Researcher: This site on an archaeal KaiC-like domain-containing protein mixes greasy side chains with polar groups and exposed backbone. How does a minibinder cover the former while satisfying the latter?

Target: MKLWQANLDGSSIHLAVEGSCGGTTLGLQMAKQAISDGGRVLWASPEMPDATRFSQIFSDISLTESSRFHAMNLVGNVDQALDSLRKTATALPNVSLVVLDDYCPESGQIPGDVVAAVNKLIAKTSWTTLLISKGGVSMESKEPLNARSRNKINADEVWLLTRPNSDSKRVLFTPESQTPLRLVEEGFIH

Starting binder: MTEKERQIEETKEMYEELFEIAKKNEKEVLRVLIDQLEFLIKNSIKELSDFGKKLKKKVEKELQ

The two are predicted to dock like this:
């Protein structure tokens, strides 16, 4: 079994996910990787990550290591919430990954104030940022999925996570590759 | 001391350090720490959950 790993190099990543693909799981797997490398993770979402899923992904991580995973609720004014996240990421030692999950409406254009706040968050950072949102229908594109507001969010990379035709099979599209993966209890494996 | 007991103590020390850092920063950092402690309280072993409840009260007092 070979767990998928990301290159956590300080880039910002706009991850668009097909429904029921496991975007949150991909984010948690990257968080485990960051923590295993000695880093600290800030995770921001409207609801805390599912405890069972967190425990599954982090099952081989020590109690001390898993305590470097910091969850934050995205509530209230989005600009203030993301400003608080940026201030915290700057204040805490060794933050290497910041994740925004479920930070925008499930469909339609991403609101302009959300786009503006996200662009402030991802500007000139030393940490990797992962922005997880549902993708839109690709009507006339050769891409399998639309990353909503792709031309307005200034992320370094756009990733697409798709489920082509089975419960466990996934394909992760990055600028450099198309990687077949399987989603299991431990996360994404090759 | 067992490895588990050592990890519990290191984790408590880490959170106390985060509180000291948050006190020296803007109140928004304290609010984020409250969210993290709520996550700890809900999802960790009993000893860390109990610790989290005590520390959360201290953070809330500082935030006011």
């Amino acid at each position: 079994m070979k767990l998928w790993q990301a290159n956590l190099d300080g880039s910002s990543i706009h991850l668009a996910v097909e429904g029921s693909c496991g975007g949150t799981t991909l984010g948690l797997q990257m968080a485990k990787q960051a923590i295993s490398d000695g880093g600290r993770v800030l995770w921001a979402s409207p609801e805390m990550p599912d405890a069972t899923r967190f425990s599954q992904i982090f099952s081989d991580i020590s109690l001390t290591e898993s305590s470097r995973f910091h969850a934050m609720n995205l509530v209230g004014n989005v600009d203030q919430a993301l400003d608080s996240l940026r201030k915290t990421a700057t204040a805490l030692p060794n933050v290497s990954l910041v994740v925004l999950d479920d930070y925008c409406p499930e469909s339609g254009q991403i609101p302009g104030d959300v786009v503006a706040a996200v662009n402030k968050l991802i500007a000139k950072t030393s940490w990797t940022t992962l922005l997880i949102s549902k993708g839109g229908v690709s009507m006339e594109s050769k891409e399998p999925l639309n990353a909503r507001s792709r031309n307005k969010i200034n992320a370094d990379e756009v990733w697409l996570l798709t489920r082509p035709n089975s419960d466990s099979k996934r394909v992760l599209f990055t600028p450099e590759s198309q990687t077949p993966l399987r989603l299991v209890e431990e996360g994404f494996i090759h | 001391m067992t490895e588990k007991e050592r990890q519990i103590e290191e984790t408590k020390e880490m959170y106390e350090e985060l509180f000291e850092i948050a006190k020296k920063n803007e109140k928004e950092v304290l609010r984020v720490l409250i969210d993290q402690l709520e996550f700890l309280i809900k999802n960790s072993i009993k000893e860390l959950s109990d610790f989290g409840k005590k520390l959360k009260k201290k953070v809330e007092k500082e935030l006011q």

Modeller: We can compare each binder mutant with the parent, the best design so far. All structures and effects on binding are computational predictions, not measurements.

Researcher: Is the mutant with Glu26 to Lys, Phe39 to Lys and Leu48 to Thr a poorer binder?

Modeller: Yes, it is predicted to be far poorer, with no reliable pose. In the parent, Glu26 pairs with target Lys87, Leu48 touches target Leu63, and Phe39 sits among target Met48, Phe54, Phe69 and Ala71. Charge repulsion and a buried lysine could both contribute.

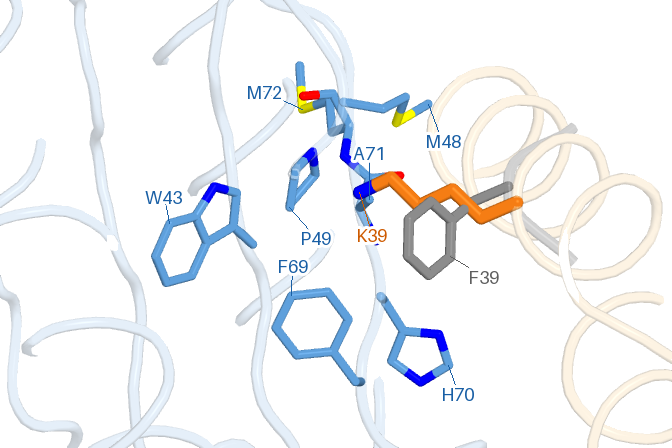
Phe39 to Lys overlaid on the parent's pose, with the old side chain gray, the new orange, and target residues including Met48 and Phe69 blue. These views use one predicted model apiece and draw its polar contacts as dashes; the text goes by what most predictions agree on, which may be fewer bonds.

Researcher: How does binding shift with Ile8 to Leu and Asp35 to Lys?

Modeller: Sharply downward in the prediction, leaving the placement uncertain. Ile8 hardly reaches the target, whereas Asp35 touches target Met72 and hydrogen-bonds to the Asn73 backbone, so losing that acceptor is the likelier cause.

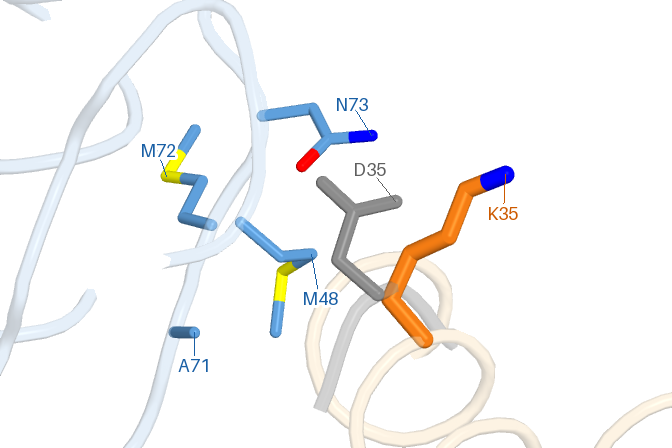
Asp35 to Lys beside target Met72 and Asn73.

Researcher: Is binding impaired by Gln7 to Glu and Asn43 to Leu?

Modeller: No, predicted binding is enhanced, and this becomes the parent. Glu7 keeps the hydrogen bonds to target Leu63 and Thr64 and adds packing against Ser62 and Leu63. Leu43 rests on target Ala51 and Phe54, where asparagine only grazes Ala51. Leucine plausibly suits that nonpolar patch, but either substitution could be responsible.

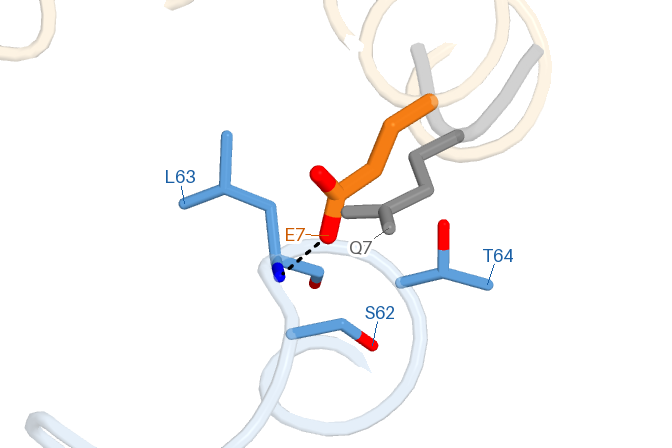
Gln7 to Glu beside target Ser62, Leu63 and Thr64.

Researcher: Do Val29 to Phe and Val32 to Ile make a poorer binder?

Modeller: Yes, poorer as modelled. Both valines, on the binder's second helix, touch target Thr88. Phe29 additionally reaches target Lys87 and Ala91, while Ile32 keeps target Met72 but loses Thr88. Extra bulk may disturb how the helix sits.

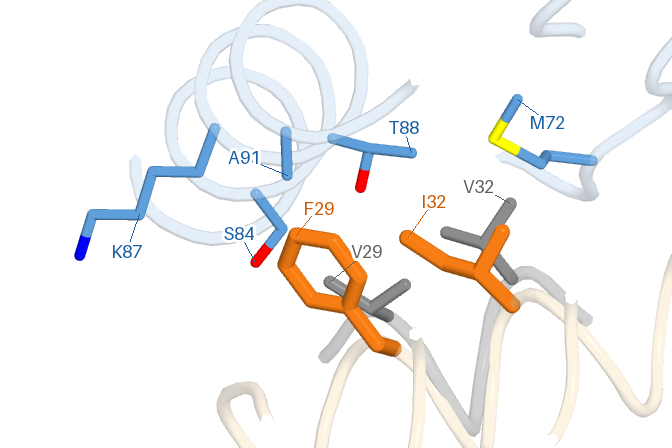
Val29 to Phe and Val32 to Ile near target Met72, Lys87 and Thr88.

Researcher: Does binding shift with Met14 to Thr and Leu43 to Phe?

Modeller: Predicted binding hardly shifts, so the parent stays. Binder residue 14 trades target Thr64 for Ser67, and Phe43 keeps target Ala51 but loses Phe54. Both may be tolerated, or their effects may cancel.

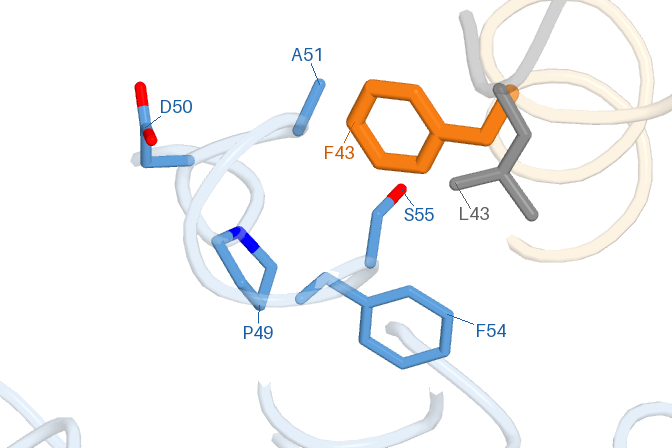
Leu43 to Phe near target Ala51 and Phe54.

Researcher: Is binding impaired by Ile8 to Tyr and Val29 to Ile?

Modeller: Yes, it is predicted to be impaired. Tyr8 gains packing against target Leu63 and Ile29 keeps target Thr88, but binder Gln36 exchanges hydrogen bonds with target Ser67 and His70 for one with Ala71. The contacts offer no clear cause.

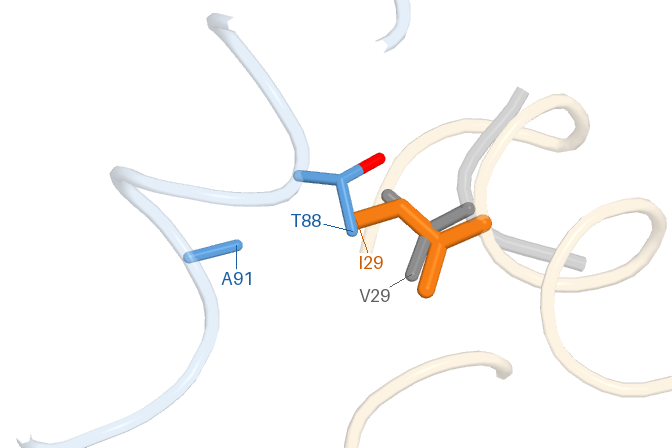
Val29 to Ile beside target Thr88 and Ala91.

Researcher: Is the mutant with Leu18 to Lys and Phe39 to Met a poorer binder?

Modeller: Yes, far poorer by prediction, and it cannot be placed with confidence. The parent's Leu18 lies against target His70, and Phe39 fills the hydrophobic pocket. Flexible methionine may replace a flat ring badly, though the new charge could also matter.

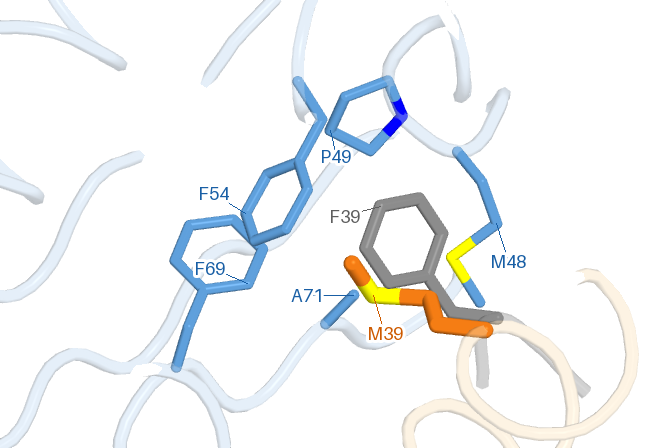
Phe39 to Met overlaid on the parent's pose, near target Met48, Phe54 and Phe69.

Researcher: Which way does binding move, if at all, with Met14 to Val, Glu28 to Leu and Phe39 to Leu?

Modeller: Modelled binding moves steeply downward. Val14 only brushes target Thr64, and Leu28 retains target Ser84. Leu39 loses target Met48, Pro49 and Ala71 and picks up Ala51, which binder Leu43 gives up. That suggests an underfilled pocket.

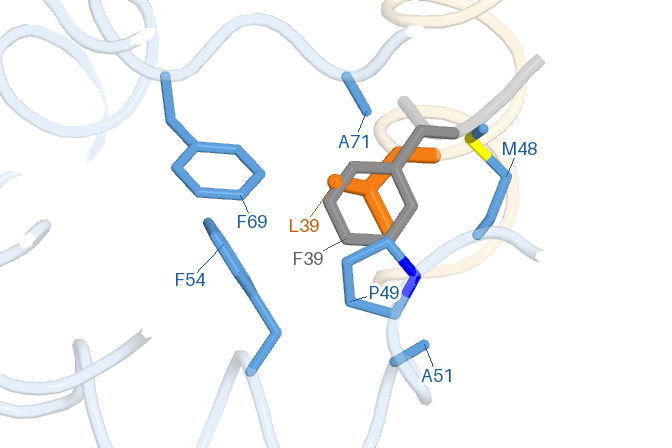
Phe39 to Leu among target Met48, Ala51, Phe54 and Phe69.

Researcher: Do Val32 to Trp and Ile45 to Trp impair binding?

Modeller: Yes, they are expected to. Trp32 adds target His70, Leu92 and a hydrogen bond to the Ala71 backbone, while Trp45, in a loop, keeps target Leu63. However, binder Thr11 loses its hydrogen bonds to target Thr64, so the large rings may displace the first helix.

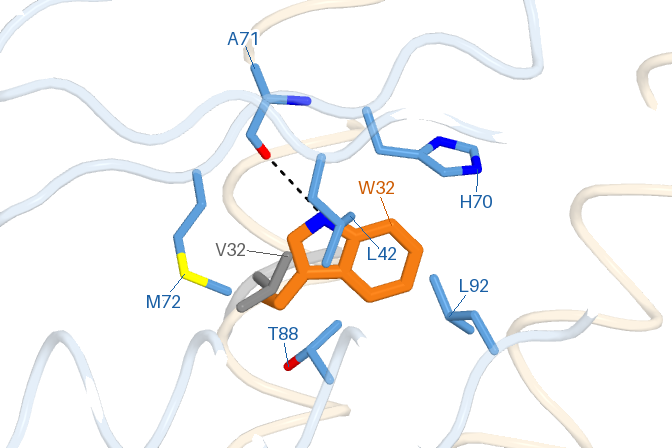
Val32 to Trp among target His70, Met72, Thr88 and Leu92.

Researcher: Do Glu26 to Tyr, Phe39 to Ile and Leu48 to Trp give a poorer binder?

Modeller: Yes, a far poorer one is predicted, without a dependable pose. The salt bridge to target Lys87 and the pocket's aromatic occupant both go, and the residue facing target Leu63 grows. Their effects cannot be separated.

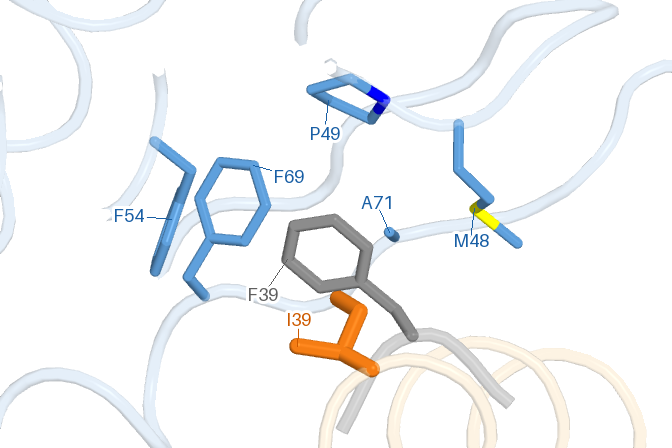
Phe39 to Ile overlaid on the parent's pose, near target Phe54 and Phe69.

Researcher: How does binding respond to Glu7 to Asn and Lys42 to Phe?

Modeller: Computed binding falls a long way. Asn7 loses glutamate's contacts with target Ser62, Leu63 and Thr64. Phe42 settles against target Ala51, which lysine only skims, and binder Asp35 loses target Met48. Which change matters is unclear.

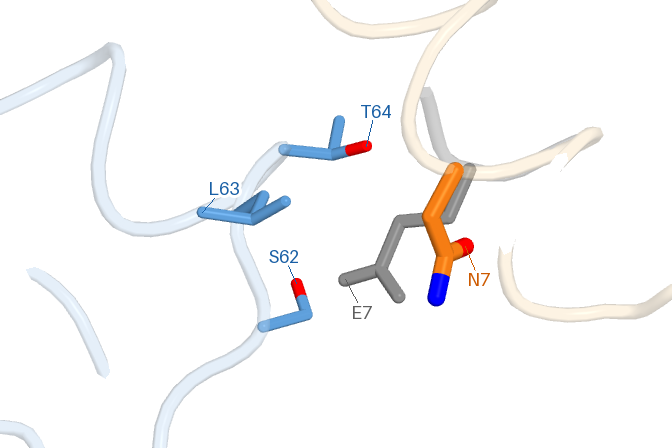
Glu7 to Asn beside target Ser62, Leu63 and Thr64.

Researcher: Is binding impaired by Glu7 to Gly, Leu18 to Met and Glu38 to Gln?

Modeller: Not at all; it is predicted to be greatly enhanced, making this the parent. Met18 keeps target His70 and reaches Leu92, perhaps through its longer, flexible chain. Gln38 remains peripheral. Gly7 gives up glutamate's contacts, which therefore seem dispensable, while binder Glu10 engages target Thr64. No single substitution can take the credit.

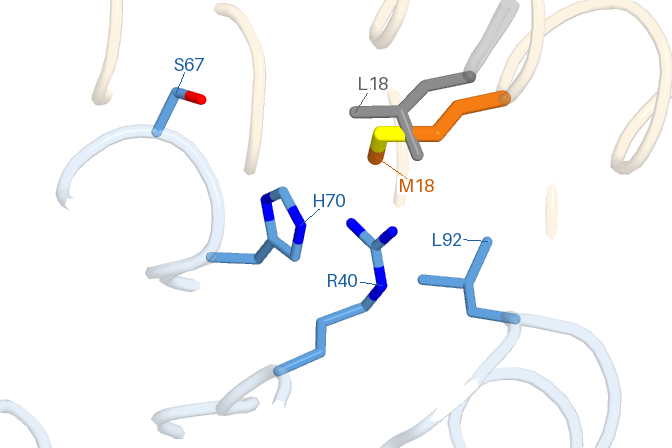
Leu18 to Met near target His70 and Leu92.

Researcher: Is the mutant with Arg6 to Asn, Thr11 to His and Phe39 to Ile a poorer binder?

Modeller: Yes, much poorer as modelled, with no trustworthy placement. Arg6 is marginal in the parent, but Thr11 sits against target Ser67. Histidine might crowd that spot, and branched isoleucine may fit the pocket poorly.

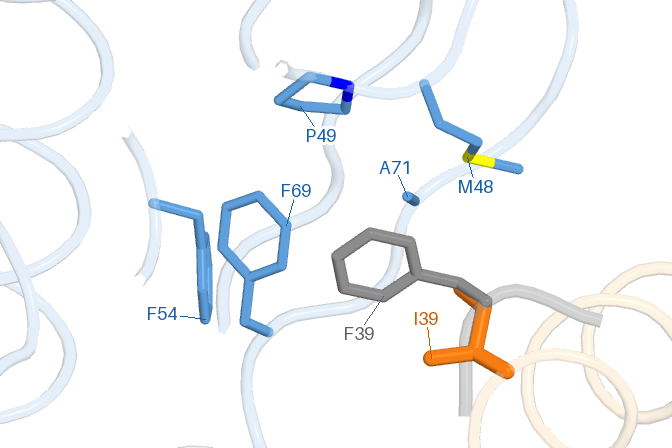
Phe39 to Ile near target Met48, Phe54 and Phe69.

Researcher: How does binding shift with Lys4 to Glu and Glu10 to Arg?

Modeller: Far downward in the prediction, and the pose is unresolved. Lys4 scarcely meets the target, whereas Glu10 hydrogen-bonds to target Thr64. Replacing that acceptor with a long, positive donor is the more plausible cause.

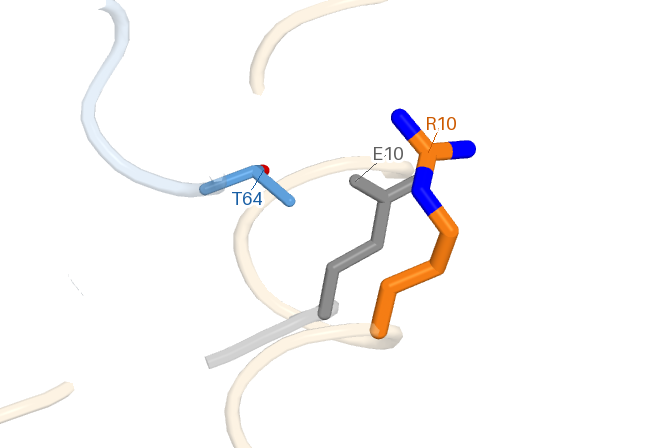
Glu10 to Arg beside target Thr64.

Researcher: Is binding impaired by Glu28 to Lys and Phe39 to Met?

Modeller: Yes, predicted binding is severely impaired, again without a credible pose. Glu28 touches target Ser84 in the parent, and lysine there might be repelled by target Lys87. Losing the Phe39 ring is the recurring suspect.

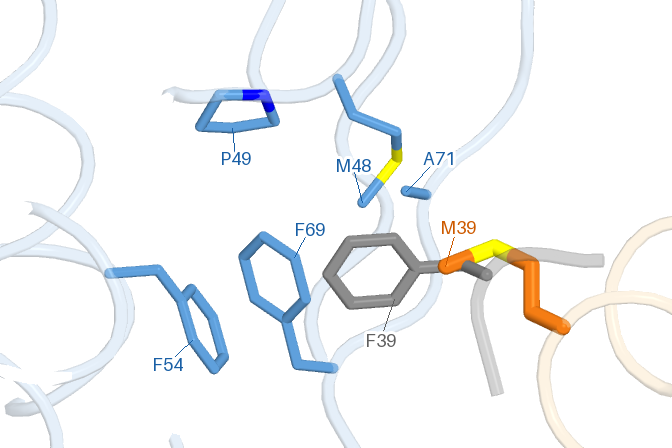
Phe39 to Met near target Pro49, Phe54 and Phe69.

Researcher: Do Glu28 to Ser and Gln36 to Phe make a poorer binder?

Modeller: No, a better one is predicted, and both are kept. Ser28 still touches target Ser84. Phe36 retains target His70 and the backbone-to-backbone hydrogen bond with Ala71, and adds packing against Leu42, Ala71, Met72 and Thr88. The ring probably buries more nonpolar surface, though serine may contribute too.

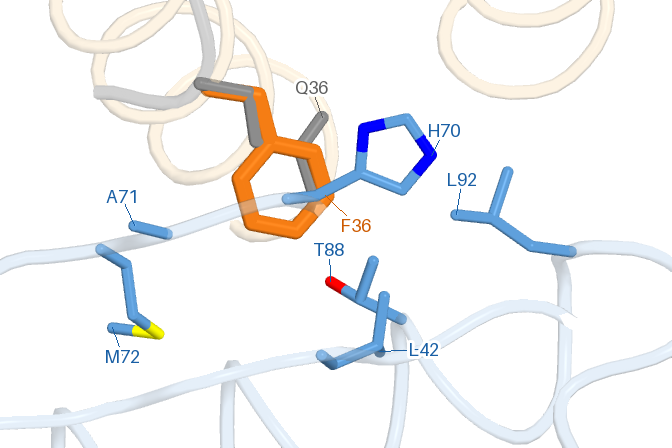
Gln36 to Phe among target Leu42, His70, Met72 and Thr88.

Researcher: Which design is best overall?

Modeller: That one, predicted to bind far better than the start. It carries Gly7, Met18, Ser28, Phe36, Gln38 and Leu43.

Final binder: MTEKERGIEETKEMYEEMFEIAKKNEKSVLRVLIDFLQFLIKLSIKELSDFGKKLKKKVEKELQ

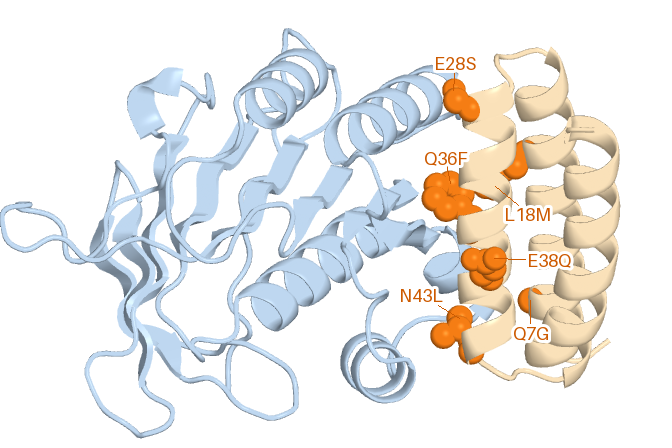
The final complex, with the target pale blue, the binder pale orange and side chains that differ from the start as orange spheres.

Researcher: What does this target want from a binder?

Modeller: The predictions favor a hydrophobic second helix, with Phe39 in the pocket around target Phe54 and Phe69, Phe36 over target His70 and Met72, a nonpolar residue 43 against target Ala51, and compact valines at 29 and 32. Binder Met18 extends this surface to target Leu92. Around it, they favor acidic partners: Glu10 for target Thr64, Asp35 for the target's Asn73 backbone, and Glu26 for target Lys87.

They disfavor reversing those charges, enlarging the valines or replacing Phe39, even with another hydrophobic residue such as leucine, isoleucine or methionine. Because the substitutions come in groups, each single-position preference remains an inference.